Client: The target is a phosphatase from Alteromonadales: MPKMLFSIVALITLITTAQASDHGLNTPLPGLKNYQVNNSKMVSSGLPTKNHFEKLKSLGVNKVVDLIPGDRSEQRSLMNSMQLTYHNIAVEWENPTLENFQDYVAIMQQYEQSDGVILTHCRLNWRGAVFTYLYQITHLKTPEEKAKQEMLAIWQPNETWQRFIDDVLAQY

My starting nanobody is: QVQLVESGGGLVQAEGSLRLSCLVSGDISSWLMMGWYRQAPGKQREFVARILFNGRIEYADSVRGRFTISKDNSKKTLYLQMGSLQPEDTAVYYCRLFGFQAYWGQGTQVTVSS

Backbone model:
Amino acid sequence: MPKMLFSIVALITLITTAQASDHGLNTPLPGLKNYQVNNSKMVSSGLPTKNHFEKLKSLGVNKVVDLIPGDRSEQRSLMNSMQLTYHNIAVEWENPTLENFQDYVAIMQQYEQSDGVILTHCRLNWRGAVFTYLYQITHLKTPEEKAKQEMLAIWQPNETWQRFIDDVLAQY
Amino acid sequence: QVQLVESGGGLVQAEGSLRLSCLVSGDISSWLMMGWYRQAPGKQREFVARILFNGRIEYADSVRGRFTISKDNSKKTLYLQMGSLQPEDTAVYYCRLFGFQAYWGQGTQVTVSS
């Protein structure tokens, strides 16, 4: 009698632990351009509104990586007011660089052991799709076919961005 | 906001040594990356050395074994000790910090004569 009760409790605990993170992140976010769940700790999207950030925070996002170049002071102020950890990598559309990707890797590795979810965003998730693809295949053991299909579901990289992809992969 | 001031550049004979310094106008202990880059005439800027947030140090292959990066938190200074200098090390050297975003110094000229 007592041994069977212990087994049932252990099984229930394991089942509930295994499912918690993935179901929350797949909640629909109307109006958020190209929202994508890359894994249980990474999501990506186009530029969220304040309401989108509030929803993402309620789903477990606590860190934001913004790939938009230029003056991001308003974004930084919004992130601070919402207590979201914020990093900006100024990824120029016409000239993405290896340095940009190495900054991205440093951010992702800084938070590897942290709780919560990291959002990578730009305006349309075109930069974000490439950066999350590259990180998954160079630093996570995500099968390349899966990561590539995620990127291609957002866009087909143009000549400049394909050259950037090739340049990054040449380092790994 | 954040100011980076490099110093220690100059003219040096081949096989000589220099130490570059980068004084940071704020706390130096919390950056994700701190490093040195260089740009030779007619070339793109290239990575030289960096210290990551977890203390790991990385070097470009071309300088490994000859250059040493370090920092002194109390002096708010990042250093690059350059030894066995060769003419191909001639460049403008830039301090770079990355945290919230990237910050660059103005650069210091290093010229290695043969």

How does it sit?

Consultant: Every structure and binding effect here is computed, not measured. Numbering runs sequentially along each chain, without an antibody scheme. The binder's CDR3 meets a target strand, where Gly99 hydrogen-bonds through its backbone to target His87, and Phe100 to target Asn88. Binder Leu32, Met33, Phe53 and Phe98 lie against a neighbouring helix, while Arg50 and Arg96 make polar contacts with it.

Client: What does Phe53Trp/Phe100Asp do?

Consultant: Phe53, in CDR2, rests against target Gln109 and Gln110, and Phe100 against target Arg76 and Tyr86. The variant ranks higher and becomes the running best. Trp53 keeps both glutamine contacts. Asp100 retains the backbone bond and forms a salt bridge with Arg76, which binder Gln101 now hydrogen-bonds too, though framework Trp104 leaves target Glu99. Charge pairing plausibly helps, but neither edit is isolated.

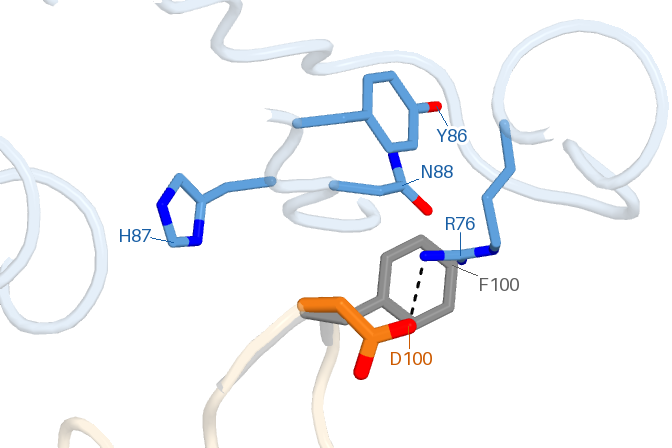
Phe100Asp beside target Arg76, Tyr86 and Asn88, with the old side chain gray, the new one orange and target residues blue. In every panel, a dashed line is a polar contact in that particular model; the text goes by what most predictions agree on, which may be fewer bonds.

Client: And Leu32Phe, in CDR1?

Consultant: Leu32 touches target Ile107 and Gln110. The predicted effect is negative. Phe32 reaches target His87, Gln110 and Tyr111 but loses Ile107, suggesting the ring is too bulky to settle against that hydrophobic side chain.

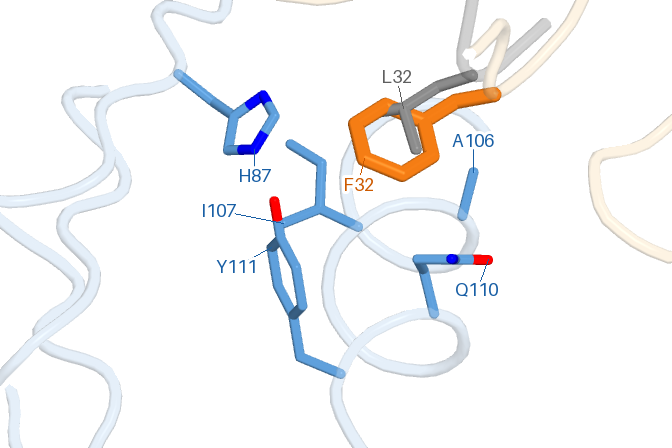
Leu32Phe with target His87, Ile107, Gln110 and Tyr111.

Client: What about Arg50Tyr/Arg96Ser?

Consultant: Arg50, in CDR2, hydrogen-bonds to target Gln102, and Arg96, in CDR3, forms a salt bridge with target Asp103. This variant ranks far lower, with no reliable placement on the target. Removing a positive charge opposite an acid may be costly, though either edit could be responsible.

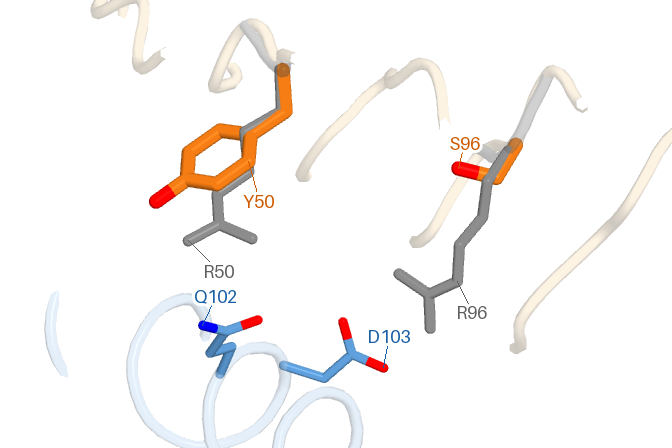
Arg50Tyr/Arg96Ser laid onto the earlier pose, near target Gln102 and Asp103.

Client: How does Phe98Asp/Asp100Asn fare?

Consultant: Phe98 lies against target Ile89, Asp103 and Ile107, while Asp100 pairs with target Arg76. It comes out far behind in the prediction, and its pose is uncertain. Asp98 would put a negative charge beside two isoleucines and another acid, a likely mismatch, and Asn100 lacks the charge for a salt bridge.

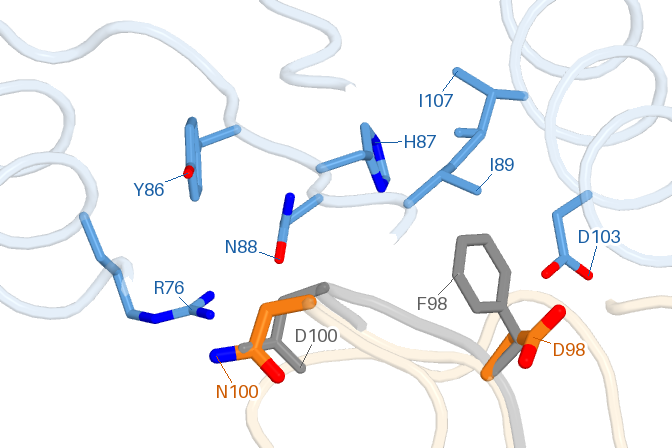
Phe98Asp/Asp100Asn laid onto the earlier pose, near target Arg76, Ile89, Asp103 and Ile107.

Client: What happens with Leu32Val?

Consultant: Leu32 again starts against target Ile107 and Gln110. The predicted effect is positive, so Val32 joins the running best. It keeps Ile107 and trades Gln110 for target Ala106. A compact hydrophobic side chain seems to suit this patch of helix.

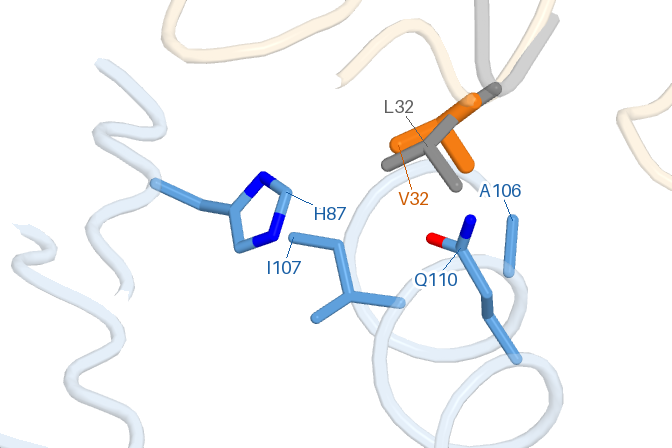
Leu32Val with target Ala106, Ile107 and Gln110.

Client: And Gly99Tyr/Asp100Thr?

Consultant: Both positions bond to the target strand through their backbones, and Asp100 also holds target Arg76. The variant ranks lower. The backbone bonds survive, but the salt bridge goes and binder Met33 loses target Asp103. Replacing flexible glycine may strain the loop, although the two edits' effects can't be separated here.

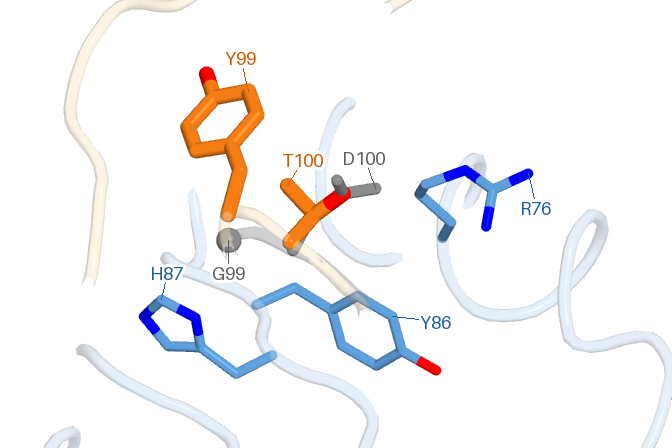
Gly99Tyr/Asp100Thr with target Arg76, Tyr86 and His87.

Client: What of Trp31His/Phe98Tyr/Asp100Asn?

Consultant: Trp31, in CDR1, only grazes target Gln110. Phe98 now contacts target Asn88, Ile89, Asp103 and Ile107, and Asp100 pairs with target Arg76. The predicted effect is strongly negative. His31 stays marginal, and Asn100 keeps only the backbone bond. Tyr98 hydrogen-bonds to the Asn88 backbone but loses Ile89. Its hydroxyl may sit poorly in this largely hydrophobic spot, adding to the loss of the salt bridge.

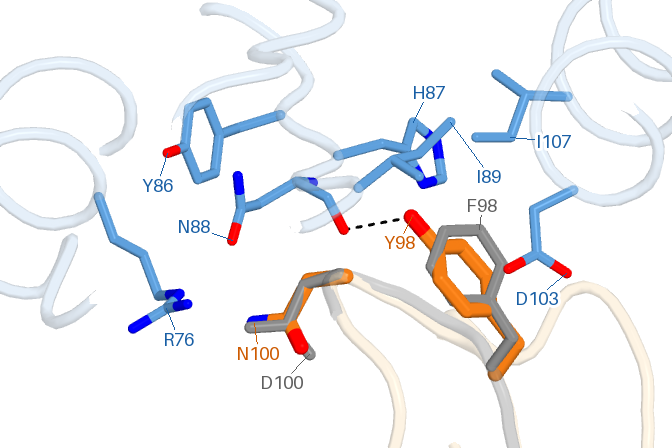
Phe98Tyr/Asp100Asn with target Arg76, Asn88, Ile89, Asp103 and Ile107.

Client: How about Arg96Phe/Asp100Gly/Gln101Ile?

Consultant: In the running best, Arg96 bridges both target Glu99 and Asp103, while Asp100 and Gln101 engage target Arg76. The variant falls far behind in the prediction, without a dependable binding position. None of the replacements can supply those polar side-chain bonds, which probably explains the drop.

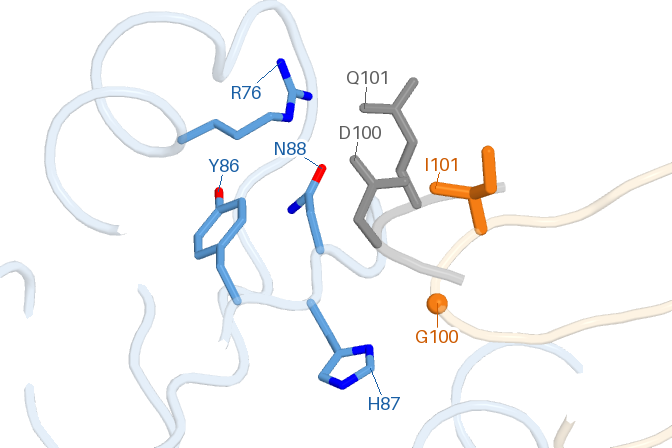
Asp100Gly/Gln101Ile with target Arg76, Tyr86 and Asn88.

Client: What does Glu58Lys/Phe98Leu/Asp100Thr give?

Consultant: Glu58, in CDR2, has no consistent target contact. Phe98 spans the target's strand and helix, and Asp100 pairs with target Arg76. It ranks about level, so the running best stays. Lys58 remains uninvolved, Leu98 keeps target Asp103 and Ile107, and Thr100 keeps the backbone bond to target Asn88. Apparently neither the ring nor that salt bridge is indispensable.

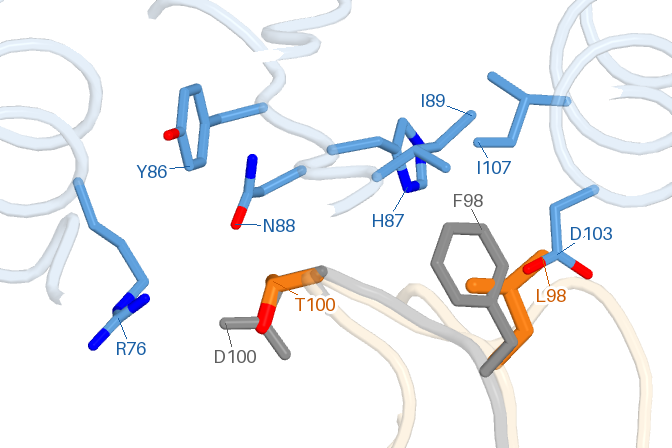
Phe98Leu/Asp100Thr with target Arg76, Asn88, Asp103 and Ile107.

Client: And Ser30Asn/Arg96Gln/Gly99Glu?

Consultant: Ser30, in CDR1, brushes target His87, Gly99 bonds to that same histidine, and Arg96 pairs with target Glu99 and Asp103. This one ranks far lower. Asn30 makes no lasting contact, and binder Glu99 keeps the backbone bond. Gln96 only skims target Glu99, so losing both salt bridges is a likely cause, though it isn't isolated.

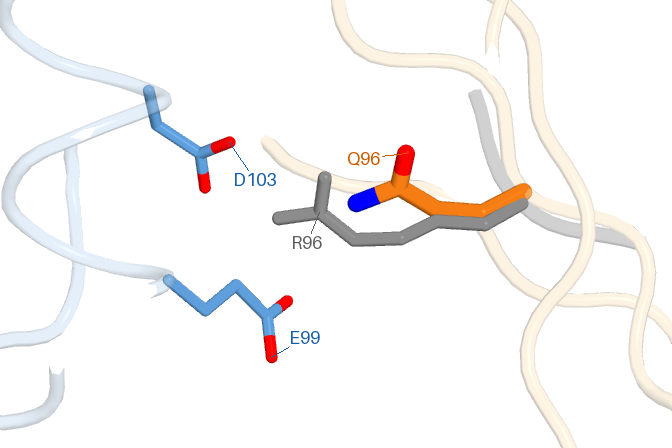
Arg96Gln with target Glu99 and Asp103.

Client: What about Val32Lys/Arg50Thr/Trp53Phe?

Consultant: All three face the target helix: Val32 at Ala106 and Ile107, Arg50 at Gln102, and Trp53 at Gln109 and Gln110. The predicted effect is strongly negative, and no trustworthy pose emerges. Lysine would bring charge to a hydrophobic patch, and threonine is probably too short to reach Gln102.

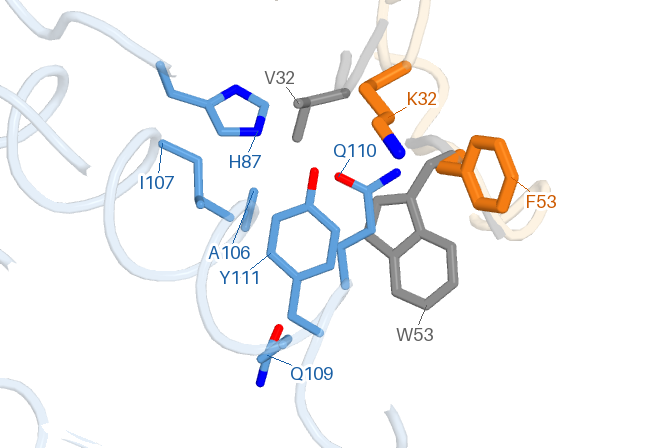
Val32Lys/Trp53Phe laid onto the earlier pose, near target Ala106, Ile107, Gln109 and Gln110.

Client: How does Ser30Ala/Val32Met/Phe98Met do?

Consultant: Ser30 lightly touches target His87, while Val32 and Phe98 share target Ile107. The variant comes out far behind in the prediction. Ala30 has no regular contact, Met32 spreads to target His87 and Gln110, and Met98 retains only target Asp103. Two flexible methionines may fit around Ile107 less snugly.

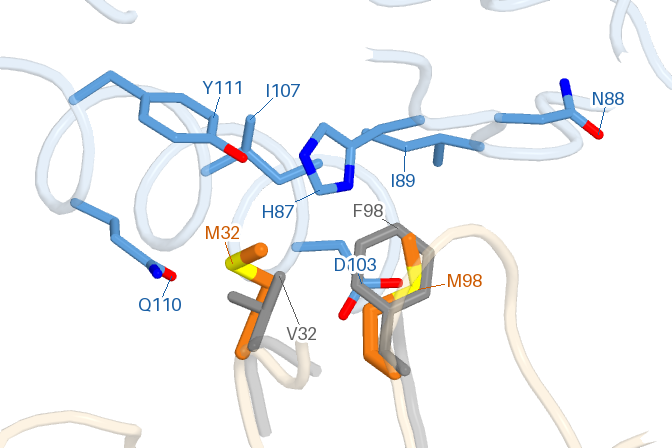
Val32Met/Phe98Met with target His87, Asp103, Ile107 and Gln110.

Client: And Ser30Thr/Val32Leu/Arg50Pro?

Consultant: Ser30 sits at the edge of target His87, Val32 against target Ala106 and Ile107, and Arg50 bonds to target Gln102. It ranks far lower. Thr30 and Pro50 make no stable contacts, and Leu32 swaps Ala106 for Gln110. Binder Met33 loses target Asp103, and framework Tyr37 loses its hydrogen bond to target Glu99. Proline may distort the binder's strand, compounding the return to the less favored leucine.

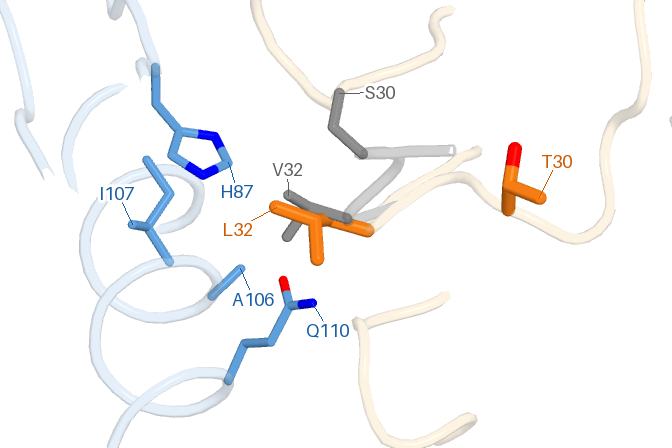
Ser30Thr/Val32Leu with target His87, Ala106, Ile107 and Gln110.

Client: What happens with Phe98Leu/Asp100Thr/Ala102Val?

Consultant: Phe98 contacts the target's strand and helix, Asp100 pairs with target Arg76, and Ala102, also in CDR3, has no persistent contact. The variant comes out ahead in the prediction and becomes the running best. Leu98 holds target Asp103 and Ile107, Thr100 keeps its backbone bond, and Val102 just reaches target Asn88 and Asp103. The same leucine and threonine ranked level alongside Glu58Lys, so either Val102 helps or Lys58 masked a gain. The contacts don't settle which.

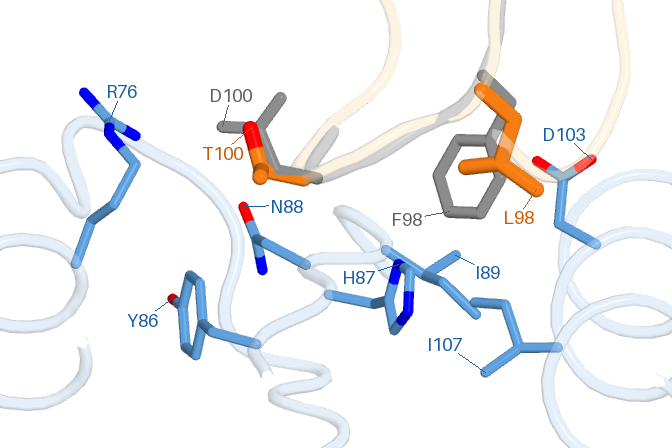
Phe98Leu/Asp100Thr with target Arg76, Asn88, Asp103 and Ile107.

Client: And Arg56His/Leu98Ile?

Consultant: Arg56, in CDR2, grazes target Gln109, and Leu98 rests against target Asp103 and Ile107. The predicted effect is strongly negative. His56 loses its slight contact. Ile98 keeps both partners, yet binder Met33 loses target Asp103 and Ala106, and Tyr37 loses its bond to target Glu99. Isoleucine's branching near the backbone may shift the fit, but Arg56His could also contribute.

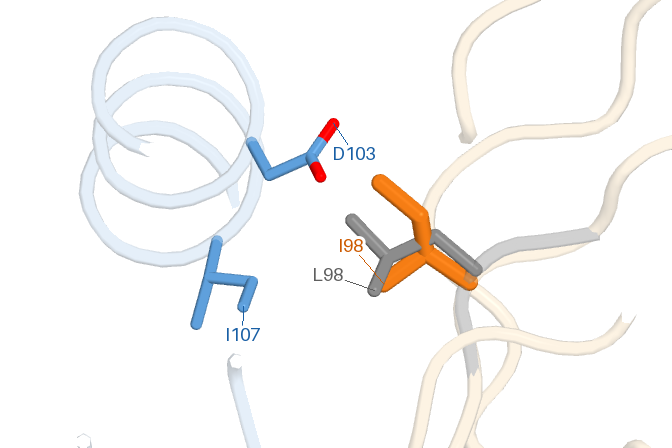
Leu98Ile with target Asp103 and Ile107.

Client: Which design is best overall?

Consultant: The one carrying Leu32Val/Phe53Trp/Phe98Leu/Phe100Thr/Ala102Val. It ranks far higher than the start, with a confidently predicted interface: QVQLVESGGGLVQAEGSLRLSCLVSGDISSWVMMGWYRQAPGKQREFVARILWNGRIEYADSVRGRFTISKDNSKKTLYLQMGSLQPEDTAVYYCRLLGTQVYWGQGTQVTVSS

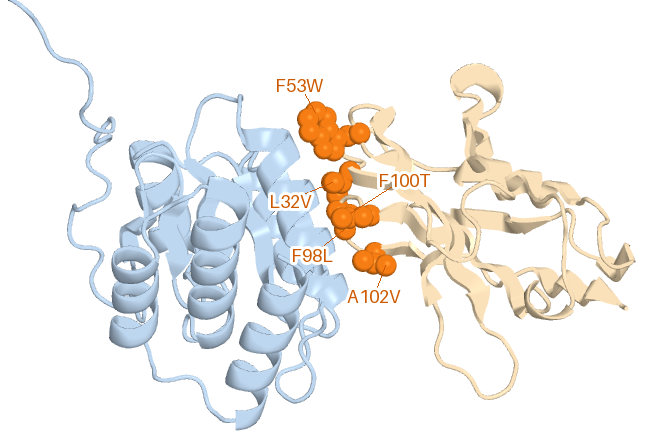
The final complex, target pale blue and binder pale orange, with side chains that differ from the start as orange spheres.

Client: So what does this target want from a binder?

Consultant: The predictions favor hydrophobic cover for target Ala106 and Ile107, from a compact valine at binder position 32 and leucine or phenylalanine at 98. They favor Arg96 opposite target Glu99 and Asp103, supported by Tyr37 and Met33, and an aromatic residue at 53 against target Gln109 and Gln110.

Along the target strand, they favor backbone bonds from Gly99 and position 100, where threonine or aspartate can serve, with binder Gln101 reaching target Arg76. Val102 may help. Arg50 looks worth keeping, although it makes no clear contact in the final model.

They disfavor a bulky ring at 32. On weaker evidence, from combined edits, they also disfavor charge or methionine at 32 or 98, tyrosine or isoleucine at 98, and replacing Arg50, Arg96 or Gly99.